Researcher: The target is a lipocalin-like domain-containing protein from Flavobacterium.

Target sequence: MKKINILFVSALTLGLSFASCNNDDNGGSSSSTPSLEGKWIIAKQGMVMDGQESLTNHQNECSTKKDFMELKSGGIIKDVYYPEDCTADITNGSWSKNGNNVTISFEGEDPFTAQIVTLNETNLKVKFIDAETQMTLVAVFNRG

Starting antibody Fv: VH: QVQLQQSDAELVKPGASVKISCKASGYTFTSNPLHWAKQKPEQGLEWIGYINPDNGETKYNEKFKGKATLTADKSSSTAYMQLNSLTSEDSAVYFCKRNDFAHWGQGTTLTVSS VL: DIQMTQSPASLSVSVGETVTITCRASENNKMFLAWYQQKQGKSPQLLVYAAEQLFDGVPSRFSGSGSGTQYSLKINSLQSEDFGSYYCQHQKGLTLTFGGGTRLEIK

In silico complex, binder last:
Amino acid sequence: MKKINILFVSALTLGLSFASCNNDDNGGSSSSTPSLEGKWIIAKQGMVMDGQESLTNHQNECSTKKDFMELKSGGIIKDVYYPEDCTADITNGSWSKNGNNVTISFEGEDPFTAQIVTLNETNLKVKFIDAETQMTLVAVFNRG
Amino acid sequence: QVQLQQSDAELVKPGASVKISCKASGYTFTSNPLHWAKQKPEQGLEWIGYINPDNGETKYNEKFKGKATLTADKSSSTAYMQLNSLTSEDSAVYFCKRNDFAHWGQGTTLTVSS
Amino acid sequence: DIQMTQSPASLSVSVGETVTITCRASENNKMFLAWYQQKQGKSPQLLVYAAEQLFDGVPSRFSGSGSGTQYSLKINSLQSEDFGSYYCQHQKGLTLTFGGGTRLEIK
């Protein structure tokens, strides 16, 4: 069974999920750039149409848990999806950041690069090209 | 503004070949695949195939393999569709469209007439 | 490959009526299901994408709905300018499939 990565298009549009840690970067110029590390709860997703974003609220399948991803120090990422039965479906991977570009490599998937559009203390918005459809997708997260 | 400008209408004889162009502007040409579709008069749309201008990758609807050849020229930001061995069944309007939902060329009418 | 069945093939209705056009897809791909309007001699114009998202500038009397393998385009209070052809489109990867189309005639 193929593991589901929340940002890739499938017959089921599924969400991301969970964790609990915050980290700061090295502190130098970080007052102007909040850390990408931390837990990010998926809030909205969609695509870019005609140069404009079209977003819808993320629908969690589990009624009691929210999908999230967690970026940790050392370039570690965890994607946690909760199907309707609420049993966590966890995908591990790696991440690296170069400017506003984040390259993510989930286990069993080809790496992809997302562009950070918004990053502040409470919100993360990214855009990336979906490998299957070659369309630009958008995801919006709240810091958990 | 994204724009796809197609070449003018063509009137050609059976057995000939034709090359229809689709010039892209308003975006980075190599960032999106381009699709081609056929529409015979008073009929529906048929997908022909796509080309990825960045690497030249193509895929064709099985019905159009051997009939259509898709190419792209990065330097002119122009995609091309060549149709070979034309018959009256090839008379149609041909559209290019960007790999998004919104952007279509204006169409190129091909008339194959003896 | 995705199989697409669009119905009805044609429909004759009066201005002011409500019209529903349906599209059945062989696979669930709601994110990449679109509806187009095409006037004679023109390129298709996007009405709805991602099955339910109204494209900017499209009148609110148009709406899309559906999930799984069944999708609908609804036109409330039909106007005379709404006549023409309508197509659903499904995209799986880089393969496009169009529905057979619906010719909407006013009267």

Modeller: All structures and binding changes here are computed, reflecting how a structure prediction model rates each variant's interface, and none is measured.

Researcher: Numbering sequentially along the heavy (H:) and light (L:) chains, with target residues unprefixed, what happens with leucine in place of H:Pro33? This CDR-H1 proline rests against Gln134.

Modeller: The variant is expected to be a weaker binder, so the parent sequence stays. The model cannot place it reliably on the target. Proline's compact ring may fit beside Gln134 better than a longer, branched side chain.

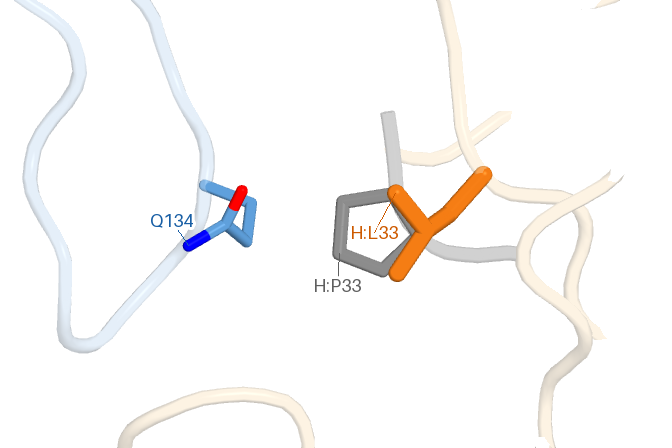
Leucine in place of H:Pro33 near Gln134, with the old side chain gray, the new one orange and target residues blue. Here and below, any dashes link polar atoms that lie close in one sampled model; only those that persist from model to model count as bonds in the text.

Researcher: What about valine in place of L:Tyr49? That framework tyrosine lies against Met47, Met49 and Ser54, and hydrogen-bonds to the serine.

Modeller: By the model, this variant is more likely to bind, and it becomes the parent sequence. Valine gives up Ser54 but keeps both methionines. Elsewhere, H:Arg98 gains a salt bridge to Asp50, L:Gln53 hydrogen-bonds to the Leu55 backbone, and L:Met31 trades Met47 for Gly46. A small hydrophobic side chain seems enough for the methionines, and may let neighbouring loops settle more favorably.

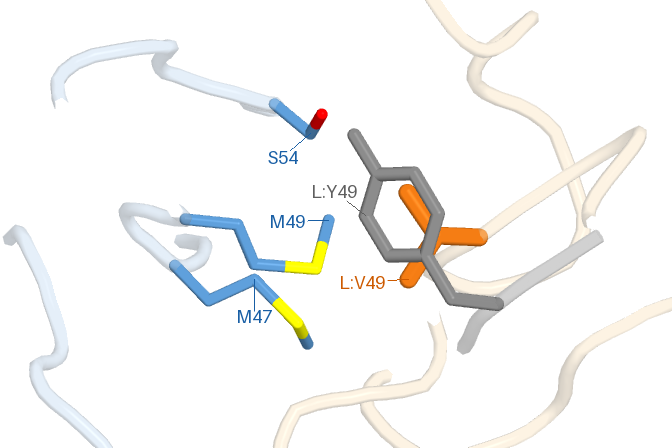
Valine in place of L:Tyr49, with the target's Met47, Met49 and Ser54.

Researcher: In CDR-L3, L:Gln91 only grazes Thr133 and Met135. How does asparagine fare there?

Modeller: A far weaker binder is expected, and the substitution is dropped. No dependable bound arrangement emerges. Such faint contacts don't explain the decline, though the longer glutamine might help support its own loop.

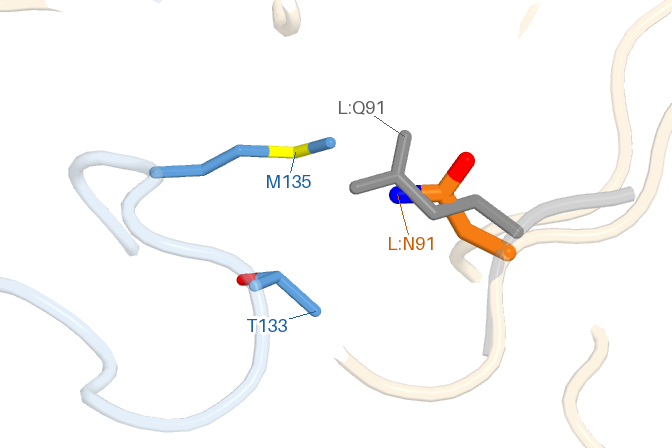
Asparagine in place of L:Gln91, with the target's Thr133 and Met135.

Researcher: And leucine in place of L:Asn29, a CDR-L1 residue that just brushes Ser10?

Modeller: The model makes this variant much less likely to bind, so asparagine stays. The position of the antibody becomes uncertain. Ser10 offers little explanation; perhaps the loop's shape depends on a small polar residue here.

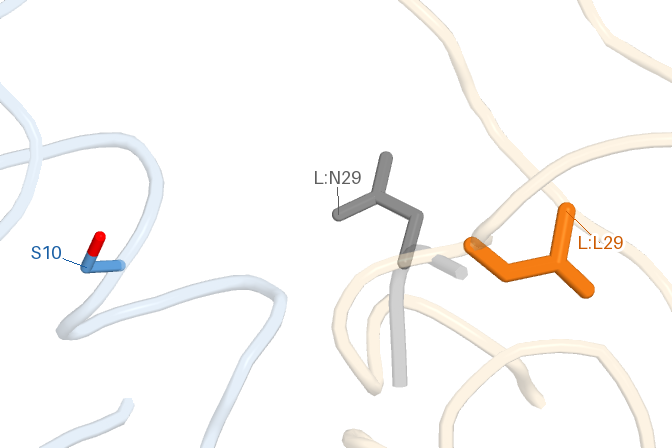
Leucine in place of L:Asn29, beside the target's Ser10.

Researcher: In the same loop, L:Phe32 sits against Met47, Thr133, Met135 and Leu137. What does histidine in its place do?

Modeller: It is expected to be a much weaker binder, and the parent sequence keeps phenylalanine. The model finds no convincing way to dock it. Histidine is aromatic too, but smaller and more polar, which probably suits this largely hydrophobic patch poorly.

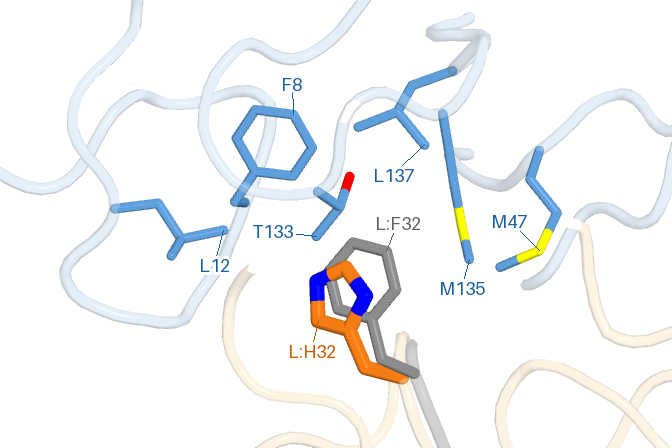
Histidine in place of L:Phe32, laid onto the parent's pose, with the target's Met47, Thr133, Met135 and Leu137.

Researcher: Its neighbour L:Met31 contacts Gln45, Gly46 and Leu137. Suppose tyrosine takes its place.

Modeller: That variant is less likely to bind, by the model, and is set aside. Tyrosine hydrogen-bonds to Gln45 and His58 and leans on Gln45 and Thr56, leaving Gly46 and Leu137. The bulky ring may be unable to lie where methionine does, and its new hydrogen bonds apparently don't compensate.

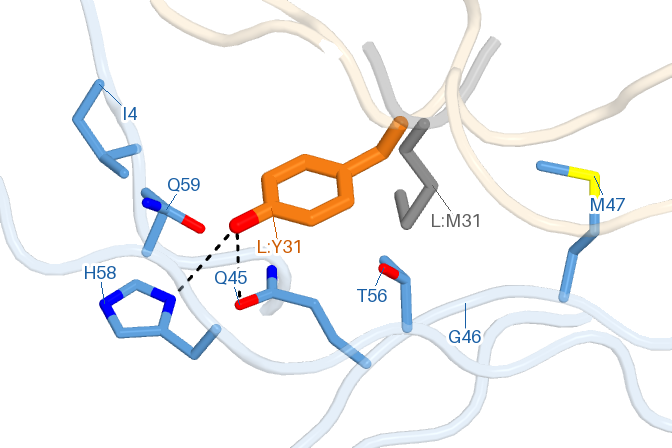
Tyrosine in place of L:Met31, with target residues including Gln45, Gly46, Thr56 and His58.

Researcher: What of phenylalanine in place of L:Gly93? This CDR-L3 glycine makes only glancing contact with Glu132 and Thr133.

Modeller: The prediction is a weaker binder, so glycine remains. The ring reaches Leu12 and Thr13, L:Lys30 meets Thr56, and the L:Gly68 backbone hydrogen-bonds to Gln59. However, L:Phe32 loses Thr133 and L:Leu94 loses Gln134. Making room for the side chain seems to loosen the hold on that part of the target.

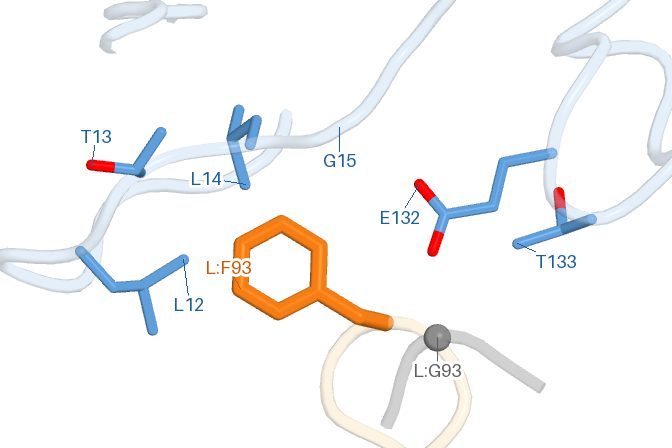
Phenylalanine in place of L:Gly93, with target residues including Leu12, Thr13, Glu132 and Thr133.

Researcher: Returning to L:Met31, against Gln45, Gly46 and Leu137, how about leucine?

Modeller: This one is expected to be a stronger binder and is carried forward as the parent sequence. Leucine nestles against Gln45, Gly46 and Met47. Taken with the tyrosine result, that suggests a medium-sized aliphatic side chain fits this strand best, with leucine perhaps benefiting from being less flexible than methionine.

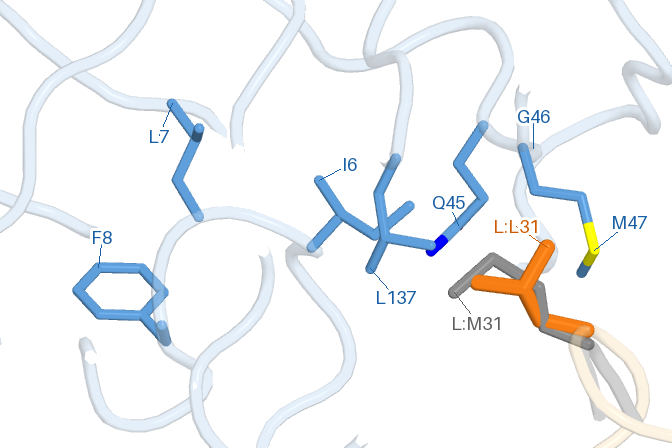
Leucine in place of L:Met31, with target residues including Gln45, Gly46, Met47 and Leu137.

Researcher: What happens with threonine in place of L:Phe32, whose ring covers Met47, Thr133, Met135 and Leu137?

Modeller: Binding is far less likely, by the model, and the parent sequence is unchanged. As with histidine, no trustworthy complex is predicted. Both replacements are smaller and more polar, so the patch appears to need a large nonpolar surface.

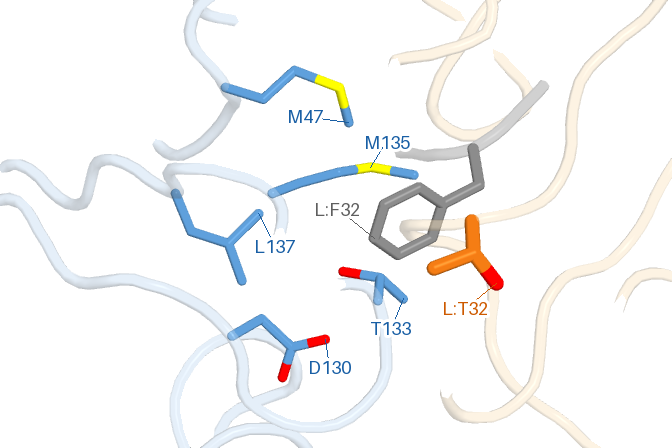
Threonine in place of L:Phe32, with the target's Met47, Asp130, Thr133, Met135 and Leu137.

Researcher: In CDR-H3, H:Asn99 hydrogen-bonds to the backbone of Thr133. How does proline in its place turn out?

Modeller: The variant is expected to be a far weaker binder and is not kept. Its placement on the target is unresolved. Proline cannot donate a hydrogen bond and also restricts the backbone, so either the lost bond or a distorted loop could be responsible.

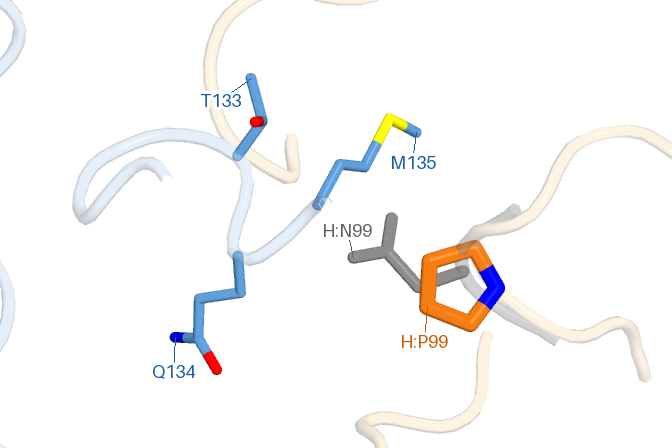
Proline in place of H:Asn99, laid onto the parent's pose, with the target's Thr133, Gln134 and Met135.

Researcher: And aspartate in place of L:Gly93, at the edge of Glu132 and Thr133?

Modeller: The model rates it much less likely to bind, so glycine stays. It yields no reliable binding geometry. Any side chain may be awkward here, and a negative charge near Glu132 could add repulsion.

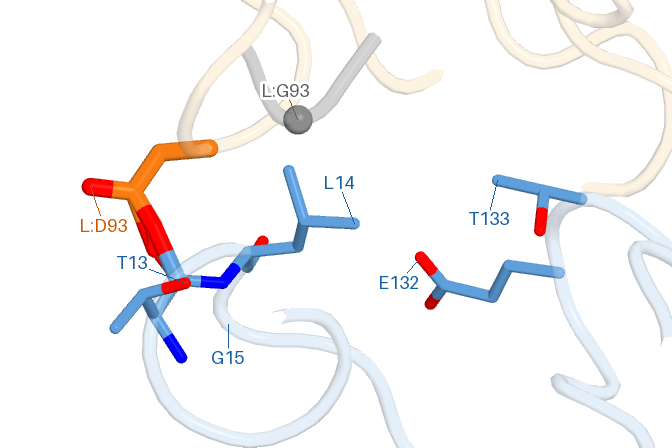
Aspartate in place of L:Gly93, with target residues including Glu132 and Thr133.

Researcher: H:Phe101, in CDR-H3, presses on Met47, Met49 and Met135. What does proline do there?

Modeller: A stronger binder is expected, and this variant takes over as the parent sequence. Proline retains Met47 and Met49 but not Met135, while L:Leu31 loses Met47. With contacts only lost, they don't account for the gain. Possibly proline steadies the loop while still offering the methionines a nonpolar ring.

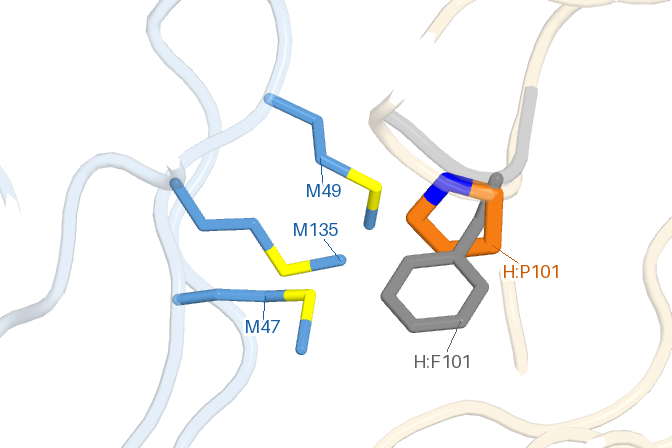
Proline in place of H:Phe101, with the target's Met47, Met49 and Met135.

Researcher: How about asparagine in place of L:Gly93, which still only skims Glu132 and Thr133?

Modeller: It is less likely to bind, by the model, and is left behind. Asparagine does settle against Glu132. Since aromatic, acidic and neutral polar replacements all fare worse, the loop probably relies on glycine's small size or backbone freedom.

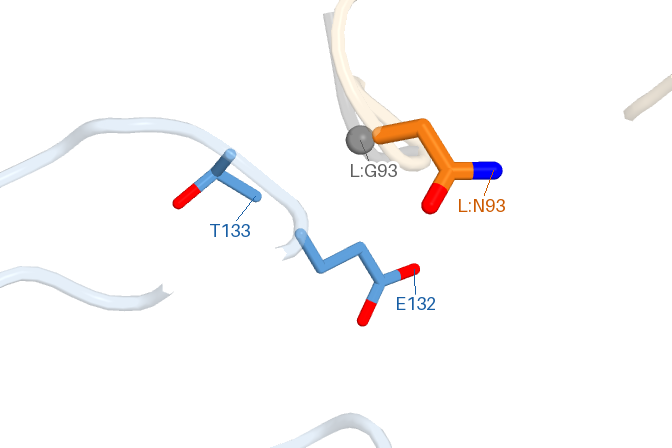
Asparagine in place of L:Gly93, with the parent laid onto the new pose, beside the target's Glu132 and Thr133.

Researcher: In CDR-L1, L:Lys30 lightly touches Thr56, Asn57 and Gln59. What about tyrosine in its place?

Modeller: The variant is expected to be a stronger binder, making it the new parent sequence. Tyrosine lies against Gln59 and hydrogen-bonds to Gln45 and the Gln59 backbone. The L:Gly66 backbone also bonds to Gln59, although L:Leu31 loses Leu137 and L:Glu52 loses its hydrogen bond to Thr56. A rigid ring with a hydroxyl plausibly engages this polar edge better than a mobile lysine.

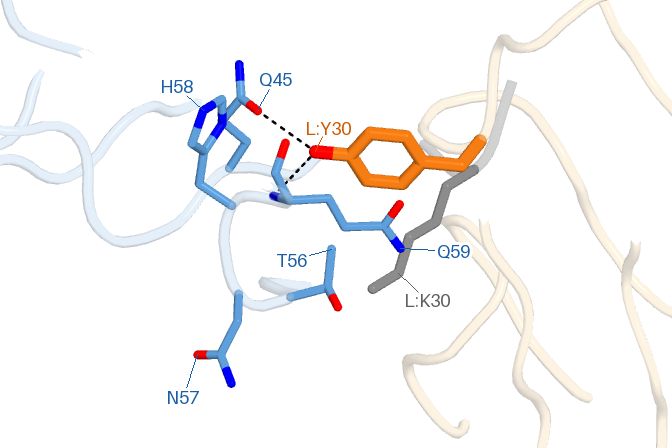
Tyrosine in place of L:Lys30, with the target's Gln45, Thr56, Asn57, His58 and Gln59.

Researcher: And lysine in place of L:Leu94, which rests on Thr133 and Gln134 from CDR-L3?

Modeller: Predicted binding is about the same, and the parent sequence keeps leucine. Lysine makes only light contact with Ala131, Glu132 and Gln134. Either leucine's packing matters little, or a positive charge near Glu132 offsets its loss.

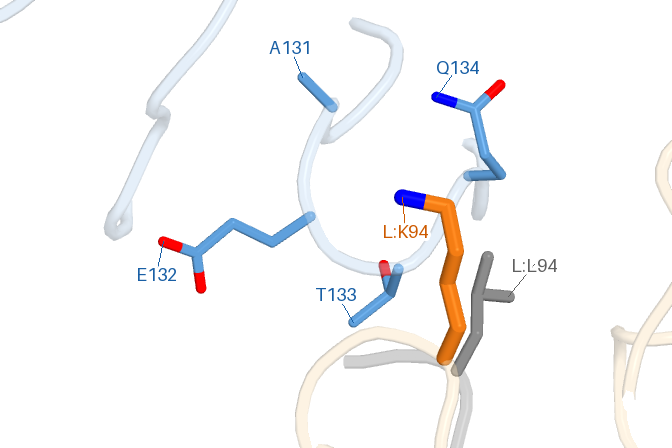
Lysine in place of L:Leu94, with the target's Ala131, Glu132, Thr133 and Gln134.

Researcher: Which design comes out best overall?

Modeller: The one with valine in place of L:Tyr49, leucine in place of L:Met31, proline in place of H:Phe101 and tyrosine in place of L:Lys30. It is expected to be a far stronger binder than the starting antibody, and its interface is confidently predicted.

Final sequence: VH: QVQLQQSDAELVKPGASVKISCKASGYTFTSNPLHWAKQKPEQGLEWIGYINPDNGETKYNEKFKGKATLTADKSSSTAYMQLNSLTSEDSAVYFCKRNDPAHWGQGTTLTVSS VL: DIQMTQSPASLSVSVGETVTITCRASENNYLFLAWYQQKQGKSPQLLVVAAEQLFDGVPSRFSGSGSGTQYSLKINSLQSEDFGSYYCQHQKGLTLTFGGGTRLEIK

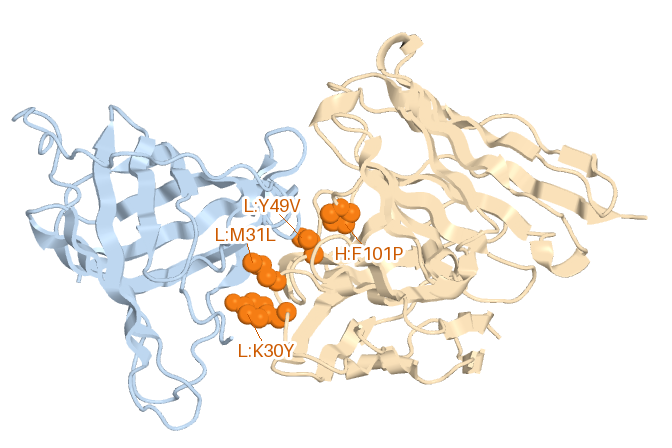
The whole final complex, with the target pale blue, the binder pale orange and side chains that differ from the start as orange spheres.

Researcher: So what does this target want from a binder?

Modeller: The predictions favor nonpolar side chains sized to each part of the target's strands: compact L:Val49 and H:Pro101 on Met47 and Met49, aliphatic L:Leu31 along Gln45 and Gly46, and the large L:Phe32 ring over Thr133, Met135 and Leu137.

Around these they favor polar partners: L:Tyr30 bonding to Gln45 and Gln59, H:Asn99 to the Thr133 backbone, and H:Arg98 and H:His103 to Asp50. H:Pro33 is best kept beside Gln134, while position L:94 accepts leucine or lysine.

They argue against smaller, more polar residues at L:32, tyrosine at L:31, proline at H:99, and side chains at L:93, especially an acidic one. They also favor keeping L:Asn29 and L:Gln91, whose replacement is predicted to be costly even though they hardly contact the target.